# A nanobody against a beta/gamma crystallin domain

Our starting design is a nanobody that rests mainly on its CDR3 loop against a beta/gamma crystallin 'Greek key' domain-containing protein from Clupeocephala. Every structure and binding effect here is a prediction from modelled interfaces, not a measurement. Numbering runs sequentially along each chain, without an antibody scheme.

The target: MFGPTLEAYITMSKQSGGSYKIRIYSRPDFKGQMMELCDDCESTHESFQCRSIQSCNVMEGYWTLYEHPGFLGRQYFMAPGEYRKFTEWGAACATIGSFRRIAEF

The starting nanobody: QVQLVESGGGSVQAGGSLRLSCAASGKTSSIKLYGWFRQAPGKEREGVAALDARSGSTYYADSVKGRFTVSLDNAKNTVYLQMNSLKPEDTALYYCAAQLVRLVDPLRPSFYLYWGQGTQVTVSA

Computed backbone of the complex, before any changes:
Amino acid sequence: MFGPTLEAYITMSKQSGGSYKIRIYSRPDFKGQMMELCDDCESTHESFQCRSIQSCNVMEGYWTLYEHPGFLGRQYFMAPGEYRKFTEWGAACATIGSFRRIAEF
Amino acid sequence: QVQLVESGGGSVQAGGSLRLSCAASGKTSSIKLYGWFRQAPGKEREGVAALDARSGSTYYADSVKGRFTVSLDNAKNTVYLQMNSLKPEDTALYYCAAQLVRLVDPLRPSFYLYWGQGTQVTVSA
């Protein structure tokens, strides 16, 4: 296997028992404002007044981060694990406008 | 763009009951969680009860479990807190709060974005 596909993420997310938990942080290294969510966020600006997510801990389940609100723009597929800066999920900048669980069709 | 207005506070003797109301307006269809919080003089704001607006799931602090009930009237966009068997320790300023995302800990005050101005509850011995 040459890298995870969306189908692989969906399969792994289903095998995790359908549990979802993510901590997002406004600064690198799990610092700054923190929020812990178990469901989709359609607009980061409207939910916690922060357009910048600089680190996150994917505690349970698999997630997709999006540049823009409404699940639009460039997307980043996230496995469980610690991401101490936005470059660790492949982003050129920390702007994340929405995010959601991988298991919704 | 959510406004919350609490009402129903007052003074009662220990063992009594009160019902708090919180009327929501604005983008009420976007609300995922309602929460009730309280703050006694000299203490930190603490979670009391919360309700998931879609599923109806409820959450309670251990100190109020079995005595308080949170409920929602979707037609009126009004959430209620029925407080029974009140104790002097329940004396506090009670706040209604709302959030547009579901939270792992629905009773954590720092995770709520929208707040009412509070209603006073005083329980005398």
């Amino acid at each position: 296997m040459f890298g995870p596909t969306l189908e692989a993420y969906i399969t792994m997310s289903k095998q995790s028992g359908g549990s979802y938990k993510i901590r997002i942080y406004s600064r690198p290294d799990f610092k700054g404002q923190m929020m812990e969510l178990c469901d989709d966020c359609e607009s980061t600006h409207e939910s916690f007044q922060c357009r910048s997510i600089q680190s996150c801990n994917v505690m349970e389940g698999y997630w997709t981060l999006y540049e823009h609100p409404g699940f639009l723009g460039r997307q980043y597929f996230m496995a469980p694990g610690e991401y101490r800066k936005f470059t660790e999920w492949g982003a050129a900048c920390a702007t994340i406008g929405s995010f959601r669980r991988i298991a919704e069709f | 763009q959510v406004q919350l207005v609490e009402s129903g506070g007052g003074s009662v003797q220990a063992g009594g009951s009160l019902r708090l109301s919180c009327a929501a307006s604005g983008k009420t269809s976007s609300i995922k969680l309602y929460g009730w919080f309280r703050q006694a003089p000299g203490k930190e704001r603490e979670g009391v009860a919360a309700l998931d607006a879609r599923s109806g799931s409820t959450y309670y602090a251990d100190s109020v479990k079995g005595r308080f009930t949170v409920s929602l009237d979707n037609a009126k966009n009004t959430v209620y807190l029925q407080m029974n068997s009140l104790k002097p320790e329940d004396t506090a300023l009670y706040y209604c709060a709302a959030q547009l995302v579901r939270l792992v800990d629905p009773l954590r005050p720092s995770f709520y974005l929208y707040w009412g101005q509070g209603t006073q509850v005083t329980v005398s011995a």

The target offers a strand from M34 to L37, an acidic loop from C38 to C41, and a helical patch at E46 and S47, with Q49 just beyond. The binder's F111, L103 and V104 lie along the strand, V101 nestles against L37, and R102 pairs with D39. Its K27, Q99, L100, L113 and Y114 meet the helical patch. Each trial alters the best design so far, which we call the template.

## CDR3 and its nonpolar contacts

The L100→R + F111→W change seems to hurt predicted binding. In the template, L100 leans on the target's E46 and F111 covers its M34 and M35. The variant has no reliable placement, so we cannot tell which larger side chain is responsible.

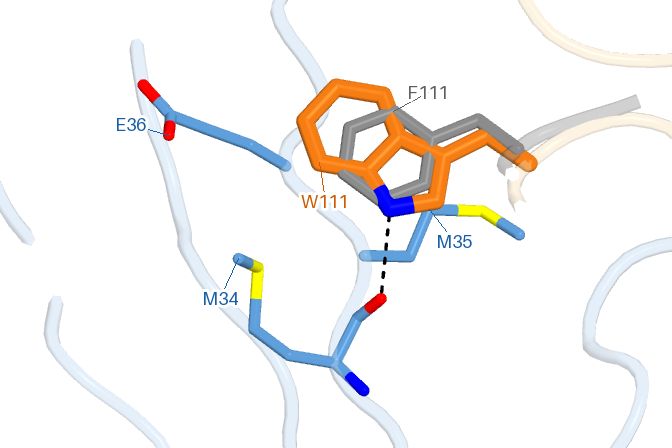
F111→W beside the target's M34, M35 and E36, with the old side chain gray, the new one orange and target residues blue. In every panel, a dashed line is a polar contact in that particular model; the text follows the consensus of the predictions, so the two can differ.

For V101→Y + R108→N, the predicted verdict is a greatly impaired binder. V101 fits among the target's L37, C41 and S47, while R108 only grazes M34. Tyrosine may be too large for the valine's space, though the model offers no dependable complex to check.

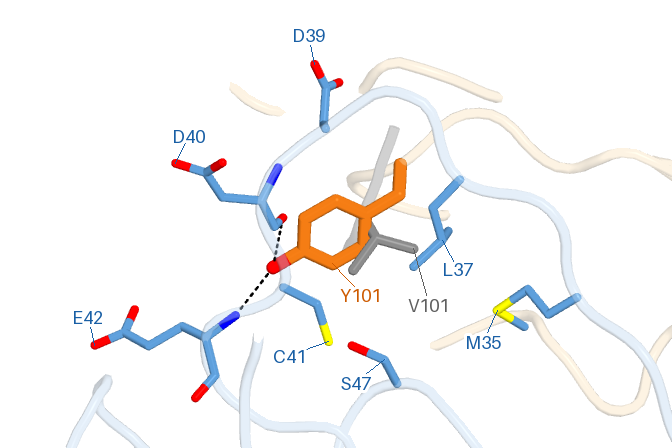
V101→Y near the target's L37, C41 and S47.

Following Q99→E + L100→S, predicted binding is sharply reduced. Q99 normally hydrogen-bonds to the backbone of the target's S47, and L100 touches E46. The new arrangement is uncertain, but glutamate would bring negative charge toward an already acidic surface.

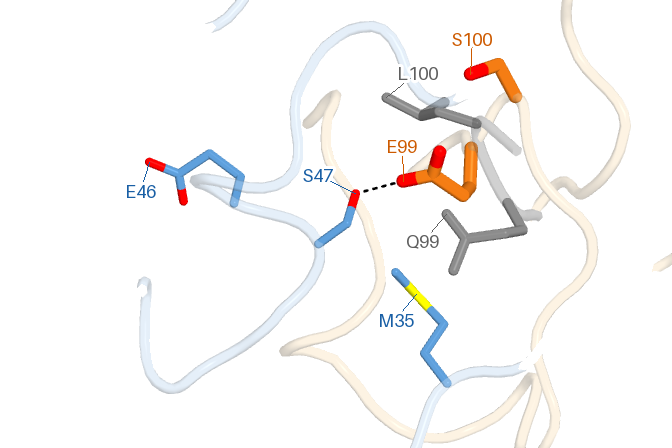
Q99→E + L100→S with the target's M35, E46 and S47.

With Q99→Y + L103→F + F111→E, computed affinity falls far below the template's, and the binder finds no convincing position. The changes replace the glutamine at the target's S47, enlarge the leucine on M35, and put a charge where a ring covered the methionines. Any of these could be costly.

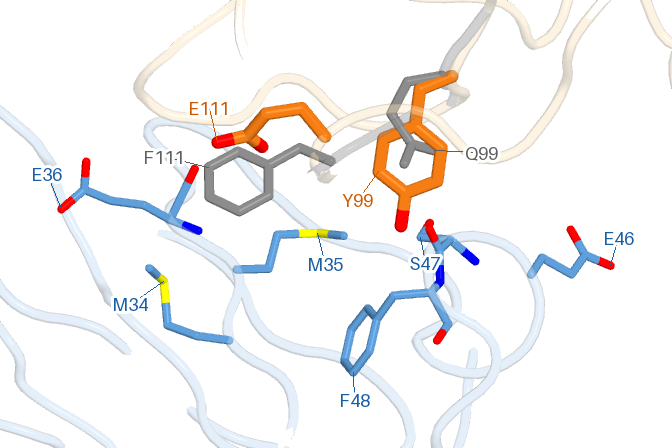
Q99→Y + F111→E, laid onto the template's pose, near the target's M34, M35 and S47.

For V101→W + R102→M + Y114→A, the predicted direction is steeply downward. Position 101 again receives a big ring, while the side chains that bond to the target's D39 and the backbone of E46 are removed. With no trustworthy geometry, crowding and lost bonds are both plausible explanations.

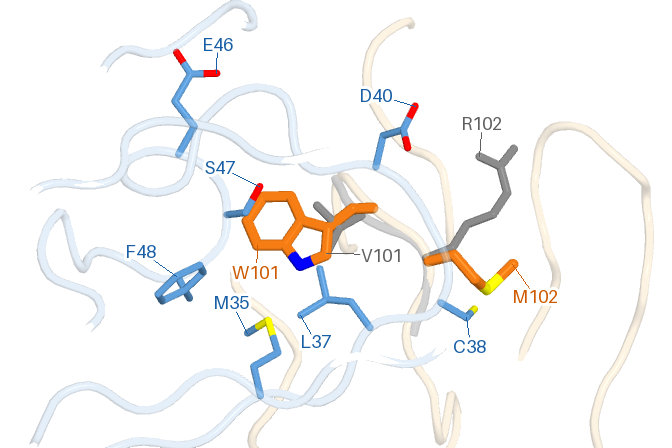
V101→W + R102→M, laid onto the template's pose, near the target's L37, C38 and D40.

Against the target, L100→I + F111→Y is predicted to perform worse than the template. These look mild: a shifted branch beside the target's E46 and an added hydroxyl beside its methionines. Yet the docking becomes uncertain, and the contacts give no explanation.

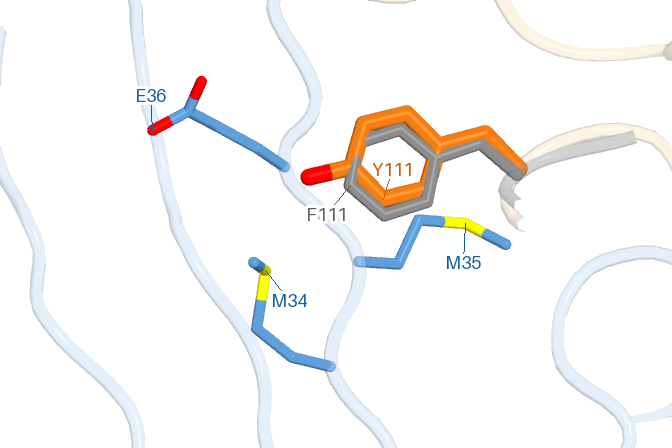
F111→Y beside the target's M34, M35 and E36.

On its own, L100→R seems to hurt predicted binding. We might expect arginine to pair with the target's E46, which the leucine touches, but no settled complex emerges. This change could account for the first trial's loss, leaving tryptophan at 111 an open question. The starting design remains the template.

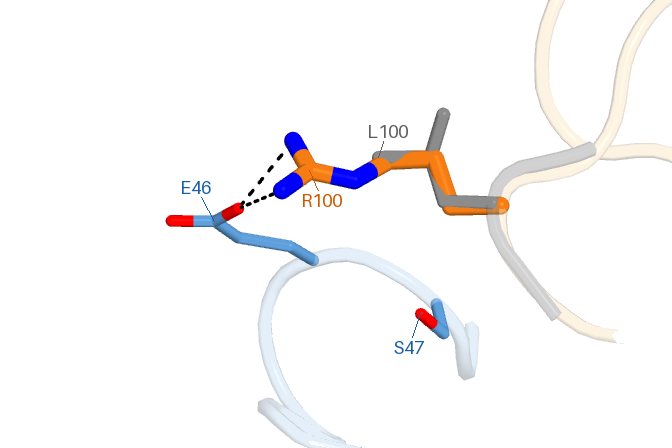
L100→R beside the target's E46 and S47.

## The strand and the acidic loop

For V101→T + F111→W, the predicted verdict is an improved binder, and it becomes the template. Threonine, about the size of valine, stays against the target's L37 and trades contact with C41 and S47 for hydrogen bonds to the backbone of D39 and D40. Tryptophan still covers the methionines, reaches E36, and bonds to the backbone of M34. Each thus appears to preserve the fit while adding a polar group.

Nearby, the binder's K32 gains a salt bridge to D39. Its R102 gains a backbone bond to C38, although it also approaches the target's like-charged R101.

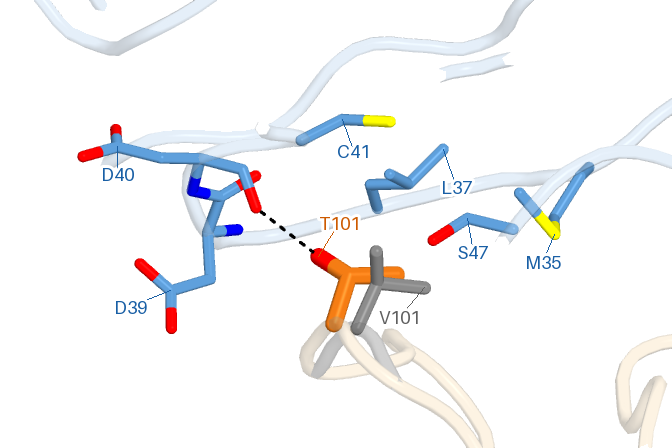
V101→T among the target's L37, D39, D40, C41 and S47.

Following V104→S + L113→I, predicted binding is enhanced, and both changes carry forward. Valine at 104 touched the target's K21, E36 and L37. Serine keeps the backbone pairing with E36 and adds hydrogen bonds to that residue, which plausibly suits this charged spot better. Isoleucine sits on S47 and Q49 much as leucine did, while the binder's Y114 loses its bond to the E46 backbone.

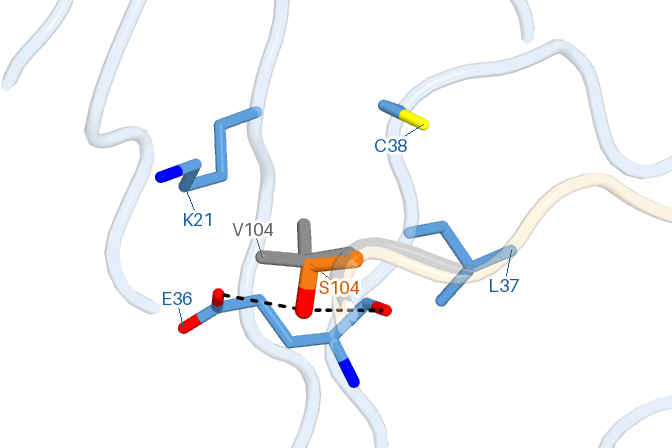
V104→S beside the target's K21, E36, L37 and C38.

With T101→Y + R102→H + L103→Y, computed affinity drops far below the template's. This removes the threonine bonded to the target's D40 backbone, the arginine paired with D39, and the leucine on M35. No credible binding mode results, as in the earlier trials with a ring at 101.

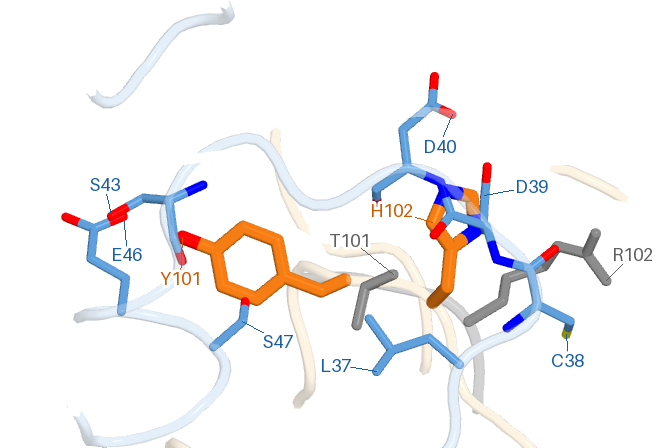
T101→Y + R102→H, laid onto the template's pose, near the target's L37, C38, D39 and D40.

## The helical patch and the flanks of CDR3

For I113→F, the predicted direction is upward, giving us a new template. Isoleucine reached the target's S47 and Q49, whereas the flat ring spreads along the stretch from H45 to Q49. That broader coverage probably helps, and the binder's R102 also no longer sits close to the target's R101.

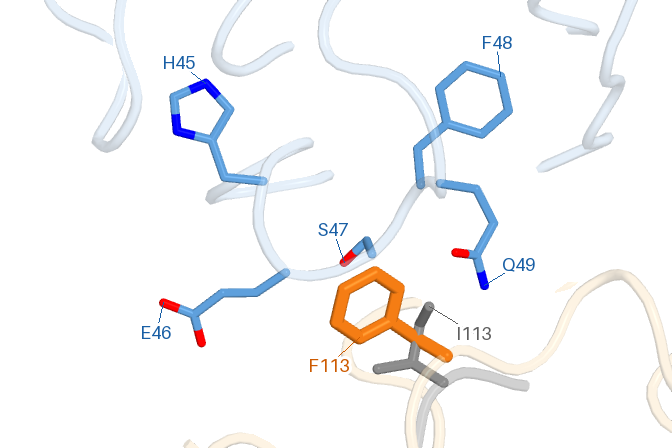
I113→F along the target's H45 to Q49.

Against the target, R54→D + L100→F + S104→D is predicted to perform far worse than the template. R54, in CDR2, has no lasting contact, and L100 now only brushes the helical patch. S104, however, bonds to the target's E36, where an aspartate could be repelled. That remains a guess, since the variant cannot be placed reliably.

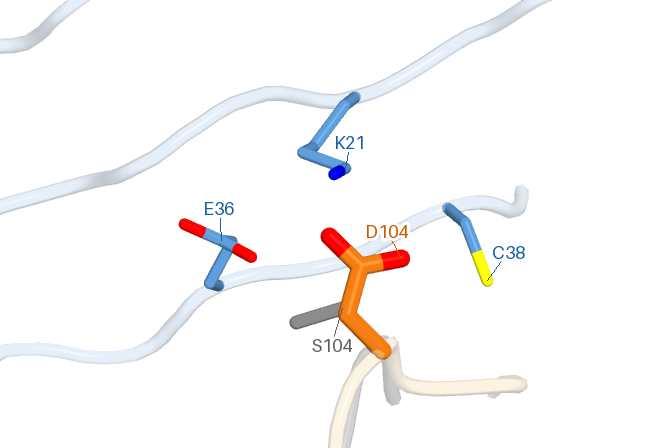
S104→D, laid onto the template's pose, near the target's K21, E36 and C38.

The Y112→L change seems to hurt predicted binding badly, leaving no well-defined complex. Tyrosine here hardly reaches the target's Q49, so direct contacts do not explain the loss. Perhaps the ring supports the shape of CDR3.

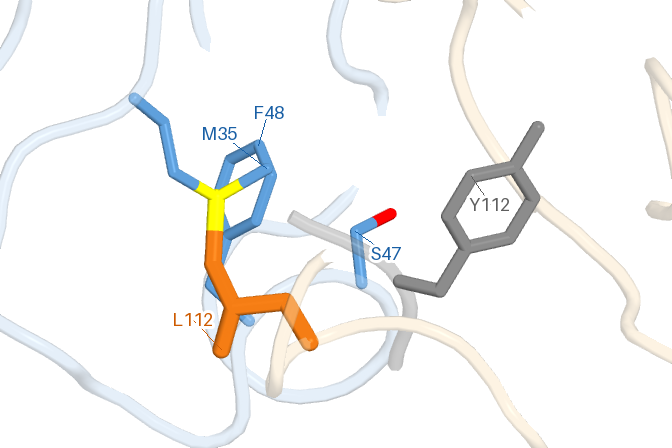
Y112→L near the target's M35, S47 and F48.

For T101→V + F113→Y + Y114→D, the predicted verdict is an impaired binder. Valine regains the target's C41 and S47 but cannot make threonine's bonds to the loop. Tyrosine at 113 shifts from H45 and E46 toward M35 and bonds to Q33. Y114 had been bonding to E46, and aspartate makes no stable contact, possibly because their charges match. The binder's R54 picks up D39 as K32 releases it, and Q99 lets go of S47, so the cost may be widely spread.

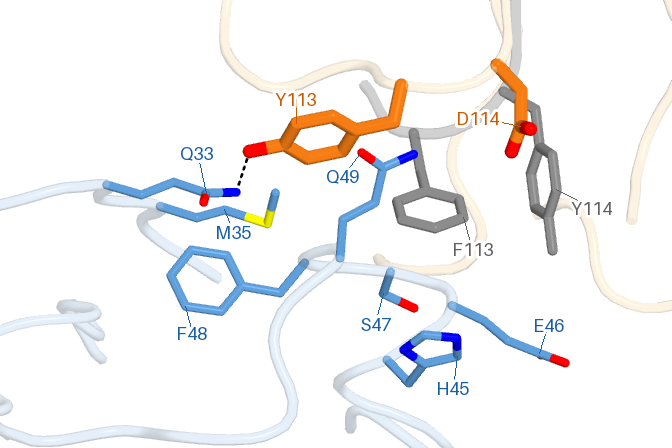
F113→Y + Y114→D with the target's Q33, M35 and H45 to Q49.

Following S104→K + F113→Y, predicted binding is greatly reduced. Lysine keeps the backbone pairing with the target's E36 but loses serine's side-chain bond. It forms no salt bridge and lies against K21, a potentially unfavorable neighbor. Tyrosine retains most of the ring's contacts and bonds to the H45 backbone, so suspicion falls more on lysine, though neither is tested alone.

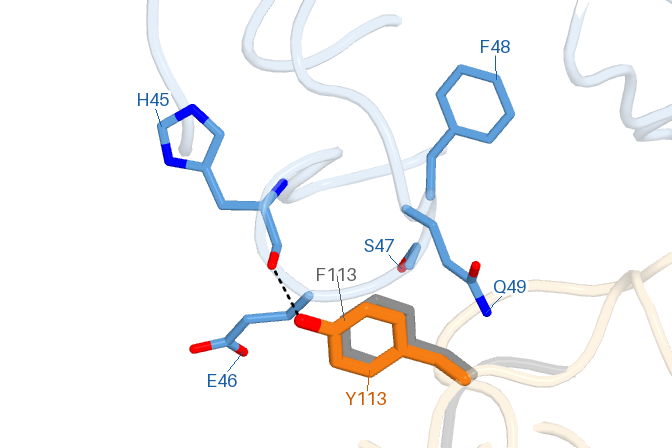
F113→Y along the target's H45 to Q49.

With L100→S + L103→I + F113→A, computed affinity rises above the template's, and we keep all three. Serine turns a glancing contact into a hydrogen bond with the target's E46, and isoleucine stays on M35. Alanine gives up most of the ring's coverage, while the binder's Y114 settles against E46 and T101 loses its bond to the D39 backbone. The closer engagement of E46 may outweigh those losses. Serine at 100 also appeared in the unsuccessful pairing with Q99→E, so context evidently matters.

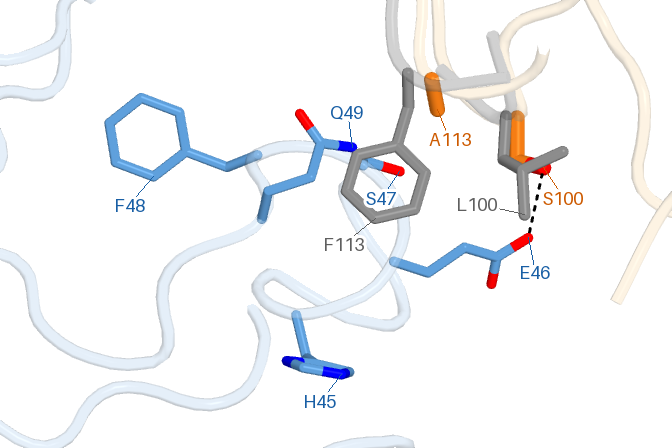
F113→A + L100→S beside the target's H45 to Q49.

## Polar contacts across the site

For T101→V + W111→F, the predicted direction is steeply downward. Both restored residues still fit against the target, but the bonds to its D40 and M34 backbones disappear. The binder's S100 switches from E46 to S47, and Q99 and Y114 lose side-chain bonds to S47 and E46 respectively. Nonpolar fit seems unable to replace this network.

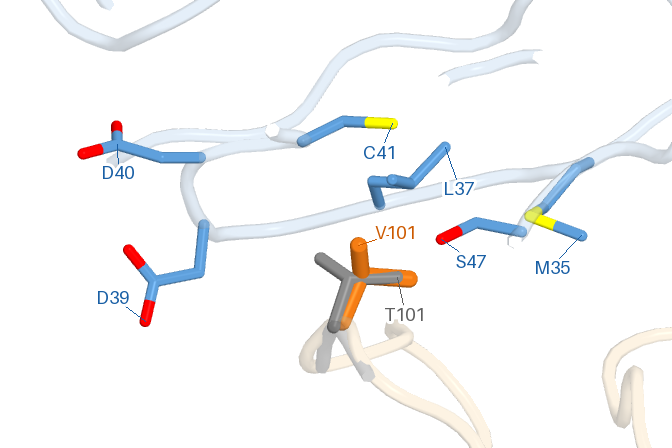
T101→V among the target's L37, D39, D40, C41 and S47.

Against the target, R102→S + Y114→R is predicted to perform far worse than the template. Serine keeps the backbone bond to the target's C38 and hydrogen-bonds to D39, but the salt bridge is gone. Arginine at 114 forms one with E46, replacing tyrosine's hydrogen bond and close fit. The binder's S100 again moves from E46 to S47, and its A113 backbone bonds to Q49. The new bonds apparently do not repay the old.

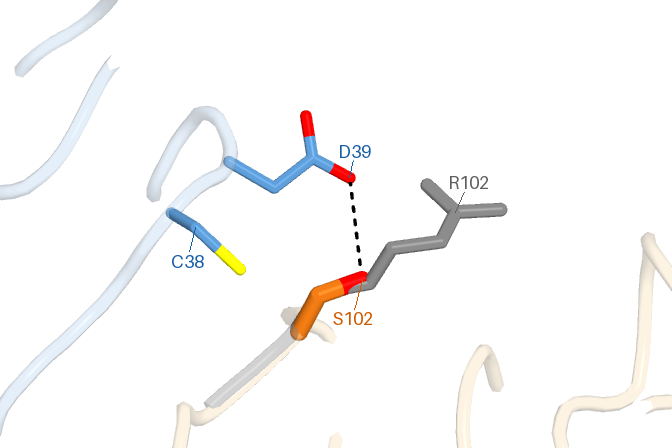
R102→S beside the target's C38 and D39.

Alone, W111→F seems to hurt predicted binding. Phenylalanine still covers the target's M34, M35 and E36 but lacks the ring NH to bond to the M34 backbone. The binder's S100 also loses E46, while A113 gains a backbone bond to Q49. This isolates a benefit for tryptophan, and the larger loss when T101→V accompanies it suggests that threonine contributes too.

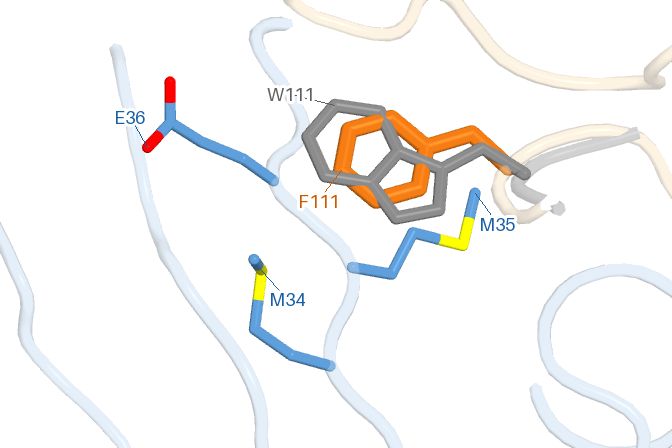
W111→F beside the target's M34, M35 and E36.

## The whole interface

The best design is the template produced by L100→S + L103→I + F113→A. Relative to the start it carries L100→S + V101→T + L103→I + V104→S + F111→W + L113→A. It is predicted to bind far better, with a confidently modelled interface.

Its sequence: QVQLVESGGGSVQAGGSLRLSCAASGKTSSIKLYGWFRQAPGKEREGVAALDARSGSTYYADSVKGRFTVSLDNAKNTVYLQMNSLKPEDTALYYCAAQSTRISDPLRPSWYAYWGQGTQVTVSA

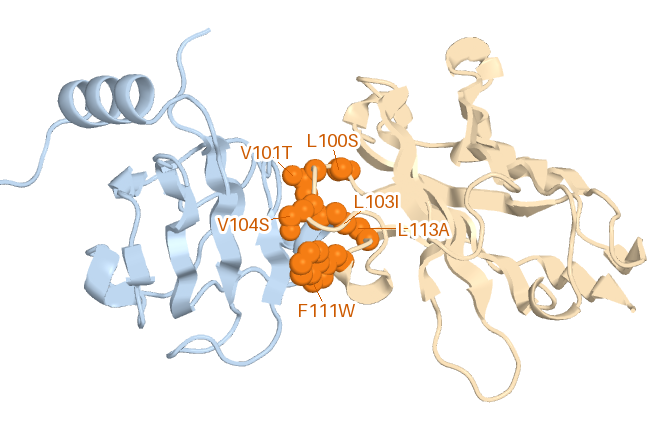
The final complex, with the target pale blue, the binder pale orange, and side chains that differ from the start as orange spheres.

So what does this target want? Along its strand, the predictions favor tryptophan at binder position 111, covering the methionines and bonding to the backbone, with an aliphatic residue at 103 and a small hydroxyl at 104 for E36. At the acidic loop, they favor threonine at 101 and positive partners for D39 in R102 and K32. At the helical patch, they favor neutral hydrogen bonders: Q99 for S47, and S100 and Y114 for E46. Position 113 can be large or small, depending on its neighbors.

The predictions argue against arginine at 100 and against replacing Y112 with leucine, however slight its contact. On evidence from combined changes, they also discourage rings at 101, either charge at 104, acids at 99, 111 or 114, and giving up R102. The recurring preference is for side chains that fit the available space and offer a well-placed hydrogen bond.